# Side-chain replacements in a minibinder against NADH-quinone oxidoreductase subunit C

A tryptophan set in a long, proline-rich loop marks this site on NADH-quinone oxidoreductase subunit C from Desulfomonile tiedjei. Leucines precede it, and an acidic tail follows. All structures and binding effects here are computed predictions, not experimental measurements.

Target sequence: MMTQEFVQEKIVERFGPETILNAVDFRDQLTLTVPPEKIYEICAFLKESPELQFNLLSFVGGVDRLPLEPRFEIVYQLCSVRHNCRFRIKTQVAEPAEGLPVVDSVVSIWPTADWHERETAEMYGIIFGNHPDPRKLLLPEHWKVHPLRKDFPVEGSPEETPDLPA

Starting binder: LSELFRLIRPIVWEEDPDKLEYYIRRFINLSARILKEGERSGRYSDEDLRYIKYGVILARYAVQQLGLRERFRPYYEKMERLKERIPQ

Folding the sequences together gives this model.
Amino acid sequence: MMTQEFVQEKIVERFGPETILNAVDFRDQLTLTVPPEKIYEICAFLKESPELQFNLLSFVGGVDRLPLEPRFEIVYQLCSVRHNCRFRIKTQVAEPAEGLPVVDSVVSIWPTADWHERETAEMYGIIFGNHPDPRKLLLPEHWKVHPLRKDFPVEGSPEETPDLPA
Amino acid sequence: LSELFRLIRPIVWEEDPDKLEYYIRRFINLSARILKEGERSGRYSDEDLRYIKYGVILARYAVQQLGLRERFRPYYEKMERLKERIPQ
């Protein structure tokens, strides 16, 4: 049975140890953080390597890390069905001075990423470069907002949340 | 796919206050049922929890954009309670 530590070793062997920006093992799930400029080639390696064969992408999602930098994080949940191994990889993208943060799409590696990336793009305002169909999935075209960003301005009664009775 | 996703779409596109209220009520009721089942069973769908979070944010924004916050004020508290019930 392939271990997550073996997967990390193969990434290091192929791309060098500096490629692993962070490694966290939590509840039997190893998560690696890698540079955004390497995410596409690492994902392609994980899919195509005969020893790994991560043929299934079950999830792509975003995180707004404010007040931390880099601000935006993209999370990829992978599975090698043949080797019975799950693996989680992340990349982090700084907030640009102008425009939206950019990361390469992995749709060409796993077509199932299509909807996940579109959802993440519209909710967080992240551009997935080379995505074949970057249209909005959920929000109206005239909504020029990214509602899951931590600084999203929604009026209401949130300021009393700590004082509300349970 | 998710029944919650199918309720959120009309919420963000609807401009008729009566229809919007109907969709928000249905979203709240379905979310509460999903959370109650999760609290009882200890099992949750990550997708369902994600769409409950989406729907709370988007319904409030949709209501705000239409200038209907006062009419929909009773639903704000209900939606905030849903968000608080999402397991960490």
């Amino acid at each position: 049975m392939m271990t997550q530590e073996f997967v990390q070793e193969k990434i290091v062997e192929r791309f060098g140890p500096e490629t692993i920006l962070n490694a966290v093992d939590f509840r039997d799930q190893l998560t690696l953080t890698v540079p955004p400029e390497k995410i596409y080639e690492i994902c392609a390696f994980l899919k195509e390597s005969p020893e790994l064969q991560f043929n299934l992408l079950s999830f792509v999602g975003g995180v707004d890390r404010l007040p931390l930098e880099p601000r935006f994080e993209i999370v990829y949940q992978l599975c090698s069905v043949r080797h019975n191994c799950r693996f989680r990889i992340k990349t982090q993208v700084a907030e640009p001075a102008e425009g939206l943060p950019v990361v390469d799409s992995v749709v060409s590696i796993w077509p199932t990423a299509d909807w996940h990336e579109r959802e993440t793009a519209e909710m967080y305002g992240i551009i997935f470069g080379n995505h074949p169909d970057p249209r909005k999935l959920l929000l109206p075209e005239h909504w020029k907002v990214h509602p899951l960003r931590k600084d999203f301005p929604v009026e209401g009664s949130p300021e009393e949340t700590p004082d509300l009775p349970a | 796919l998710s029944e919650l996703f199918r309720l959120i779409r009309p919420i963000v596109w609807e401009e008729d206050p009566d229809k919007l209220e109907y969709y928000i009520r249905r979203f709240i009721n379905l979310s509460a049922r999903i959370l109650k089942e999760g609290e009882r069973s200890g099992r949750y769908s990550d997708e369902d929890l994600r769409y409950i979070k989406y729907g709370v944010i988007l319904a409030r924004y949709a209501v705000q954009q239409l200038g209907l916050r006062e009419r929909f004020r009773p639903y704000y508290e209900k939606m905030e309670r849903l968000k608080e019930r999402i397991p960490q």

The binder has 88 residues, so higher numbers always belong to the target, and lower-numbered target residues are identified as such. Binder helix 1 lies along target Leu137 to Trp143, helix 3 reaches from Glu119 to Glu155, and helix 4 meets the tail. Each trial modifies the parent, the best design so far.

## Trial 1

With p.Trp13His and p.Gln64Arg, predicted affinity rises, and both carry forward. In helix 1, histidine keeps tryptophan's hydrogen bond to the target Leu138 backbone and its contact with Pro140. In helix 3, arginine trades a bond to the Glu155 backbone for a salt bridge and reaches Thr161 and Pro162, while binder Arg69 releases Glu155. Either replacement could be responsible.

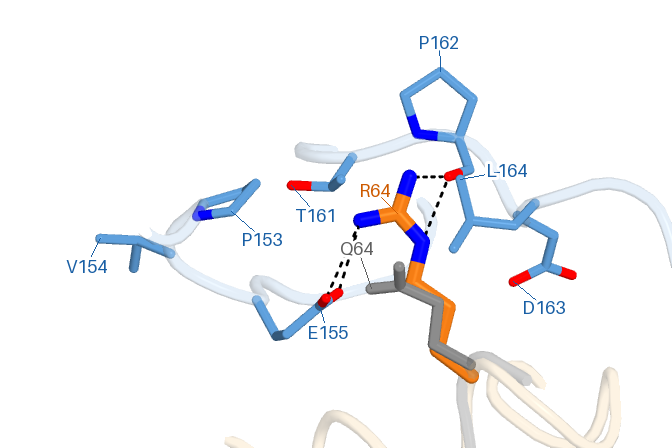
Replacement p.Gln64Arg, old side chain gray and new orange, with target Glu155, Thr161 and Pro162 in blue. Dashes in these pictures mark polar contacts in a single prediction; some don't hold up in repeat predictions, and the text doesn't count them.

## Trial 2

The pair p.Leu1Met and p.Tyr61Arg is expected to give a much weaker binder. In the parent, N-terminal Leu1 touches target Trp115, and Tyr61 of helix 3 nestles among Trp143, Val145 and Phe152. The variant cannot be placed reliably, perhaps because a charge suits that nonpolar cluster poorly.

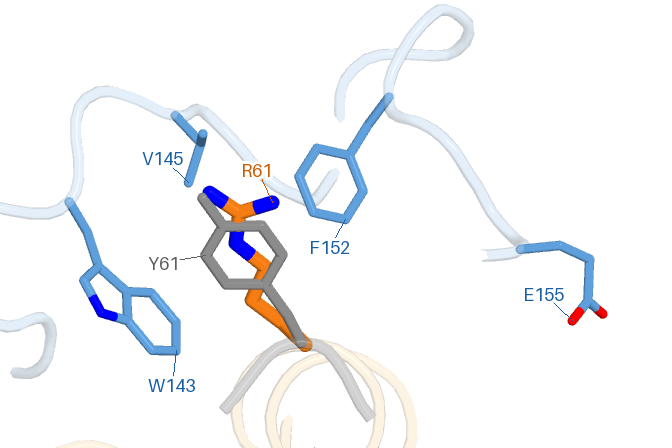
Replacement p.Tyr61Arg beside target Trp143, Val145 and Phe152.

## Trial 3

Predicted affinity falls sharply with p.Phe5Leu and p.Ile8Gly. Both original helix 1 residues rest against target Leu138, with Phe5 also covering Leu137. No dependable binding geometry emerges. Smaller side chains probably bury less of these leucines, and glycine may loosen the helix.

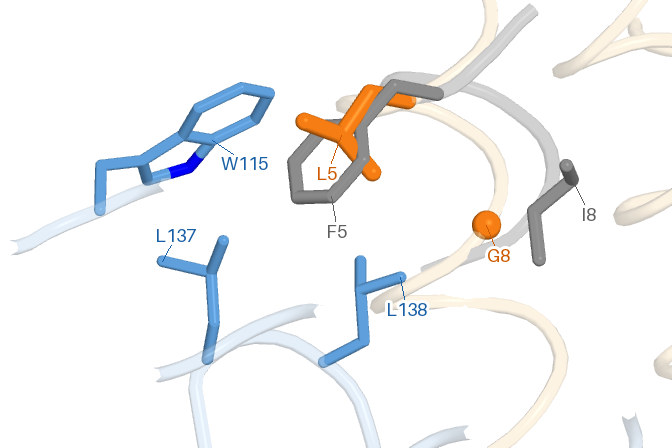
Replacements p.Phe5Leu and p.Ile8Gly near target Trp115, Leu137 and Leu138.

## Trial 4

Combining p.His13Val and p.Arg69Ile makes binding far less likely, by the model. Valine cannot reproduce histidine's hydrogen bond to target Leu138. In helix 4, isoleucine gives up arginine's salt bridge to Asp163 and bond to the Thr161 backbone. Both polar losses plausibly contribute.

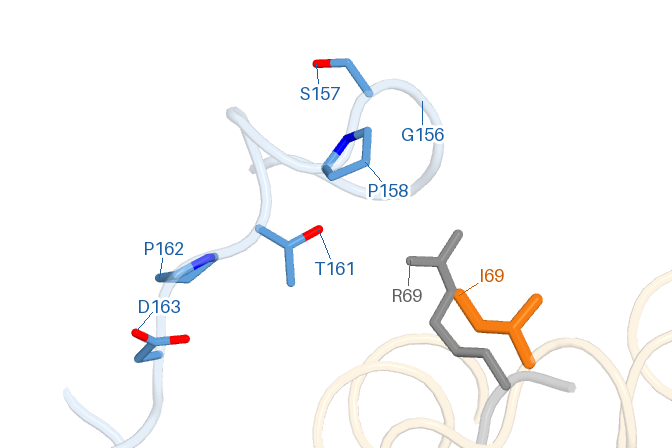
Replacement p.Arg69Ile with target Pro158, Thr161 and Asp163.

## Trial 5

Under p.Ile57Val and p.Gly67Ala, predicted affinity falls. Valine in helix 3 keeps target Phe152 and adds Pro147, while loop position 67 only grazes the tail either way. Binder Arg60 loses its bond to the Glu155 backbone, which may matter, but neither replacement can be singled out.

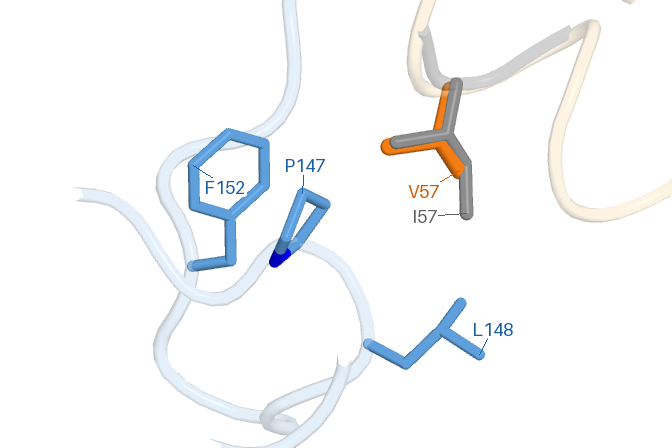
Replacement p.Ile57Val near target Pro147, Leu148 and Phe152.

## Trial 6

A much weaker binder is expected from p.Val12Tyr and p.Tyr54Ile. The parent's Val12, in helix 1, fits against target Pro140 and Trp143. Its Tyr54, in helix 3, hydrogen-bonds to Glu119 and contacts Met123 and Leu148. The variant's placement is uncertain, with crowding at 12 and the missing phenol at 54 both possible causes.

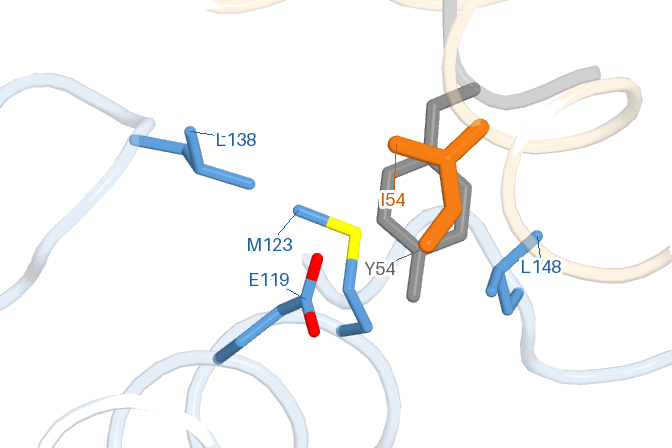
Replacement p.Tyr54Ile beside target Glu119, Met123 and Leu148.

## Trial 7

Predicted affinity rises with p.Met79Leu, which joins the parent. Neither side chain at this helix 4 position holds a lasting target contact. Binder Val12 newly touches target Leu139, but the contacts do not clearly explain the gain.

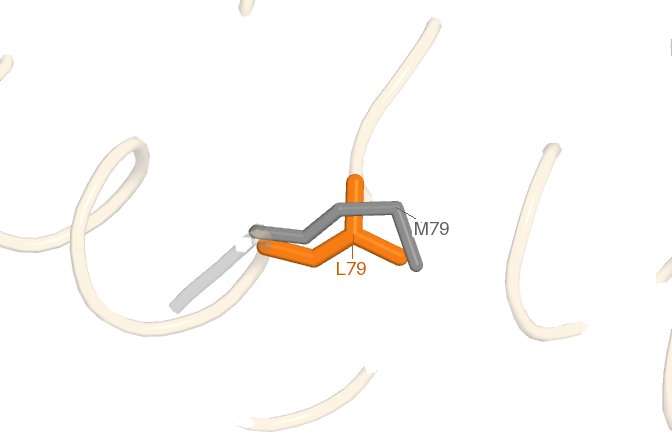
Replacement p.Met79Leu, with no target residue close enough to draw.

## Trial 8

With p.Ile57Lys, the design is less likely to bind, by the model. Lysine retains target Phe152 and bonds to the Pro147 backbone, but binder Tyr51 loses its hold on Glu119. The new bond may not repay that loss and the cost of placing a charge against a nonpolar surface.

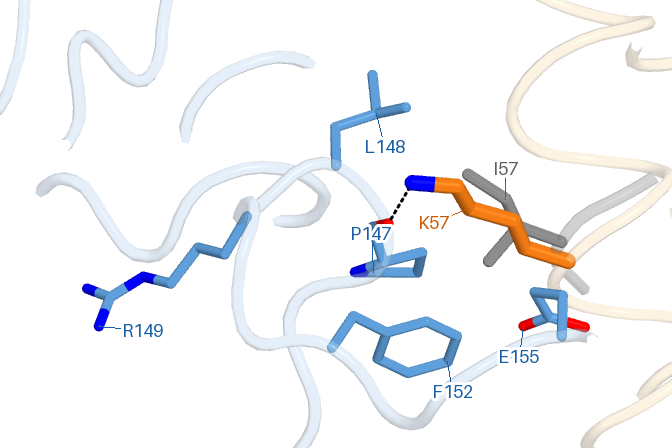
Replacement p.Ile57Lys with target Pro147, Arg149 and Phe152.

## Trial 9

The reversion p.Arg64Gln leaves predicted affinity about the same, and the parent keeps arginine. A bond to the target Glu155 backbone replaces the salt bridge. Charge at 64 therefore seems dispensable, hinting that His13 matters to the gain in trial 1.

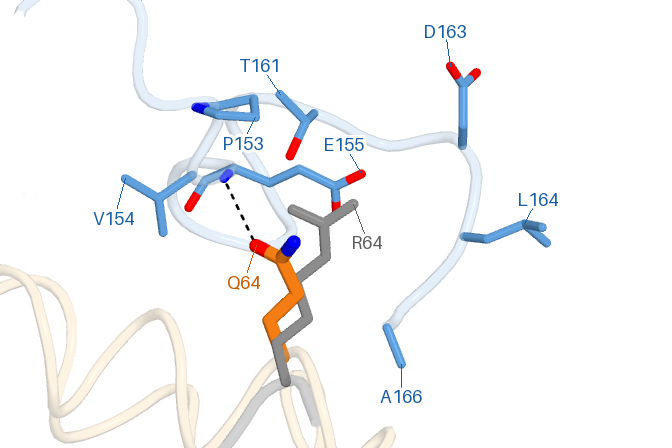
Replacement p.Arg64Gln near target Val154, Glu155 and Thr161.

## Trial 10

Together, p.Arg64Leu and p.Arg69Met lower predicted affinity. Leucine exchanges the salt bridge to target Glu155 for contact with Pro162. Methionine loses the bond to the Thr161 backbone and merely brushes Pro158. The acidic tail appears to prefer hydrogen-bond donors.

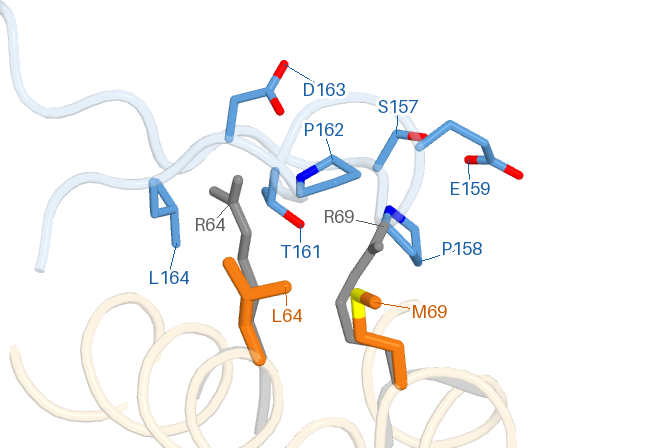
Replacements p.Arg64Leu and p.Arg69Met beside target Pro158, Thr161 and Pro162.

## Trial 11

By the model, p.Tyr51Asn with p.Leu68Gly is far less likely to bind. The parent's Tyr51, in helix 3, hydrogen-bonds to target Glu119, whereas Leu68 in helix 4 has no consistent target partner. No trustworthy complex results. Asparagine may be too short for Glu119, or glycine may destabilize helix 4.

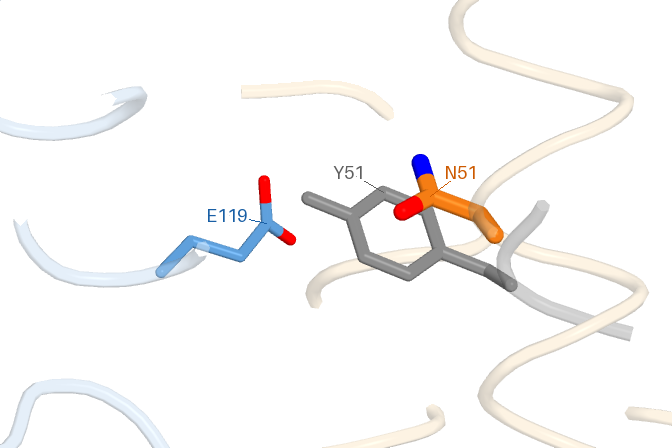
Replacement p.Tyr51Asn with target Glu119.

## Trial 12

A stronger binder is expected from p.Pro10Gly and p.Arg64Asn, and both enter the parent. Asn64 bonds to the backbones of target Val154 and Glu155, and through its own backbone to Thr161. Binder Arg60 takes over the Glu155 salt bridge, and Gly67 pairs backbone to backbone with Leu164. This network may explain the gain, although removing proline from helix 1 could help without any target contact.

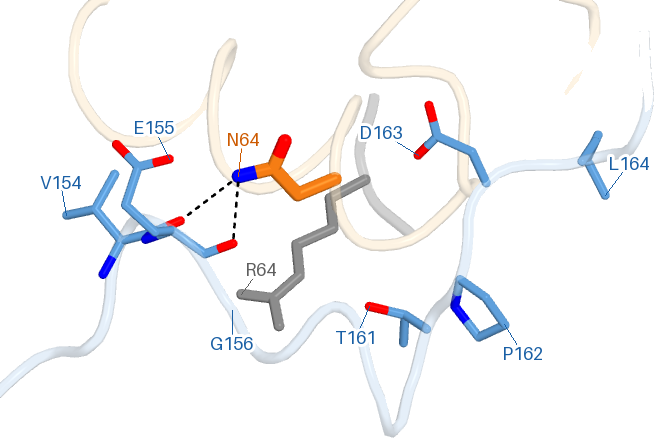
Replacement p.Arg64Asn among target Val154, Glu155, Thr161 and Leu164.

## Trial 13

Predicted affinity falls with p.Ala62Leu and p.Leu68Ile. Position 62 in helix 3 still meets target Trp143, while 68 loses its faint contact with the tail. Binder Arg60 and Asn64 lose their salt bridge and hydrogen bond to Glu155, suggesting that added bulk or altered branching disturbs the network.

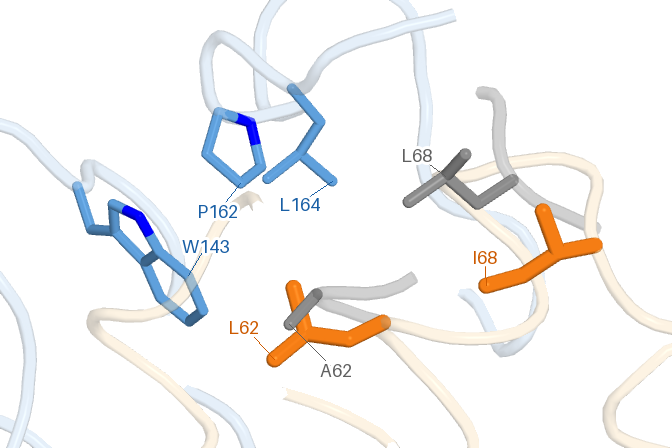
Replacements p.Ala62Leu and p.Leu68Ile near target Trp143, Pro162 and Leu164.

## Trial 14

With p.Leu1Trp and p.Leu58Tyr, predicted affinity drops steeply. The parent's Leu58, in helix 3, sits against target Leu139 and Pro147. The variant docks differently: Tyr58 meets target Phe59 and Gly62, and binder position 1 leaves Trp115 for Pro147 and Phe152. The larger rings may not fit the original arrangement.

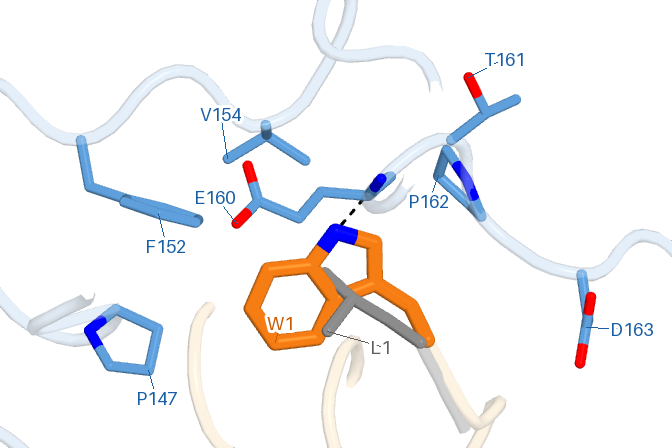
Replacement p.Leu1Trp near target Pro147 and Phe152, with the old binder laid onto the new pose.

## Trial 15

The combination of p.His13Val and p.Gly67Val is expected to bind much more weakly. Val13 again forfeits the bond to target Leu138. Val67 touches Asp163 but loses the backbone pairing with Leu164, possibly because valine restricts the loop's shape. New contacts from binder Arg73 to Pro158 and Glu159 apparently do not compensate.

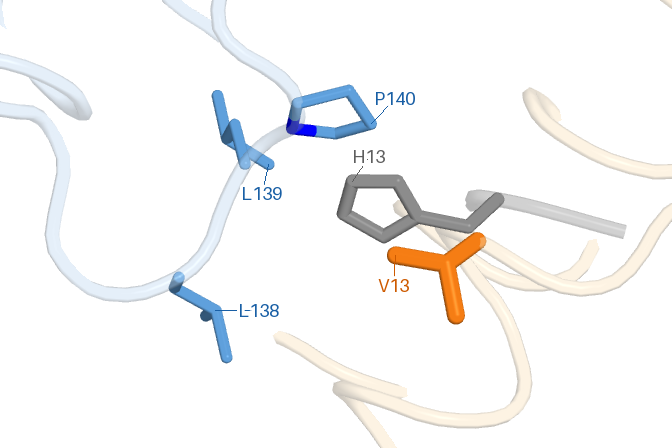
Replacement p.His13Val beside target Leu138, Leu139 and Pro140.

## Trial 16

Pairing p.Tyr61Arg with p.Leu68Asn makes modelled binding far less likely. The binder shifts, position 61 leaves the Trp143 cluster for target Phe59, and Asn68 skims target Arg27. The echo of trial 2 suggests that the ring at 61 matters, though neither trial isolates it.

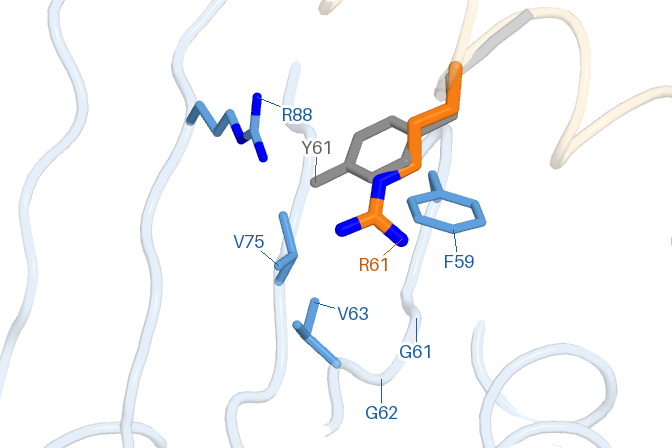
Replacement p.Tyr61Arg near target Phe59, Gly62 and Val63, with the old binder laid onto the new pose.

## Trial 17

Predicted affinity falls a long way with p.Val12Ile and p.Arg69Ser. Isoleucine keeps valine's contacts and adds target Leu138. Serine abandons arginine's bonds to Glu155, Thr161 and Asp163, and binder Asn64, Gly67 and Glu70 also lose bonds to the tail. That unravelling seems the likelier cause.

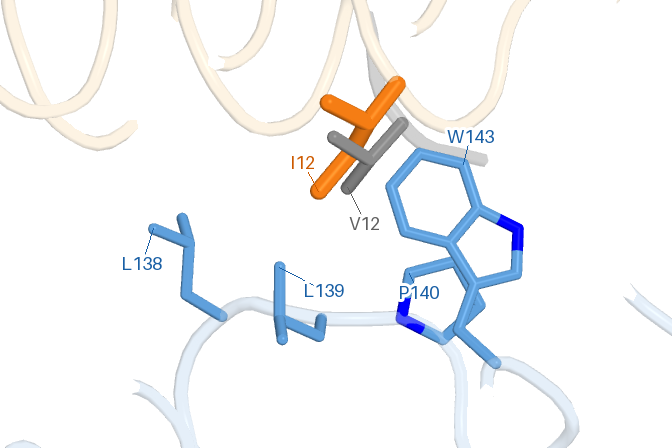
Replacement p.Val12Ile with target Leu138, Leu139, Pro140 and Trp143.

## The best design and what the target wants

The best design comes from trial 12. It carries p.Pro10Gly, p.Trp13His, p.Gln64Asn and p.Met79Leu, and is expected to be a much stronger binder than the start.

Final binder: LSELFRLIRGIVHEEDPDKLEYYIRRFINLSARILKEGERSGRYSDEDLRYIKYGVILARYAVNQLGLRERFRPYYEKLERLKERIPQ

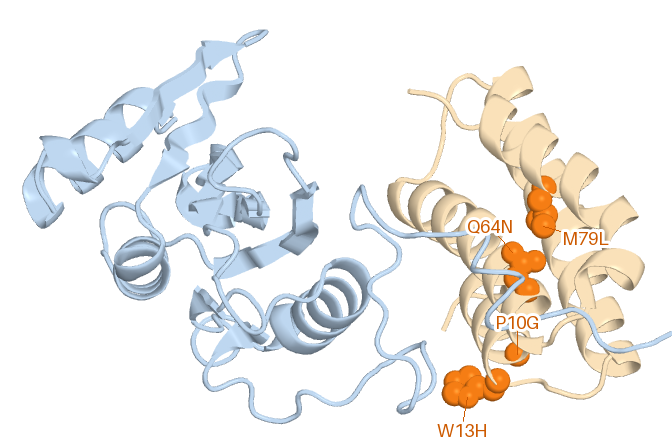
The final complex, target pale blue and binder pale orange, with side chains that differ from the start as orange spheres.

Most replacements come in pairs, so preferences at single positions are inferences. Along target Leu137 to Trp143, the predictions favor nonpolar binder residues Phe5, Ile8 and Val12, with a hydrogen-bond donor such as histidine at 13. In helix 3, they favor tyrosines at 51 and 54 for target Glu119, an aromatic ring at 61 for Trp143 and Phe152, aliphatic Ile57 and Leu58, and a small residue at 62.

For the acidic tail, the predictions favor binder Arg60 and Arg69, a polar donor such as asparagine at 64, and glycine at 67. They disfavor positive charge at 57 or 61, nonpolar replacements for the donors at 13, 64 and 69, smaller side chains at 5 and 8, and large rings at 12 or 58.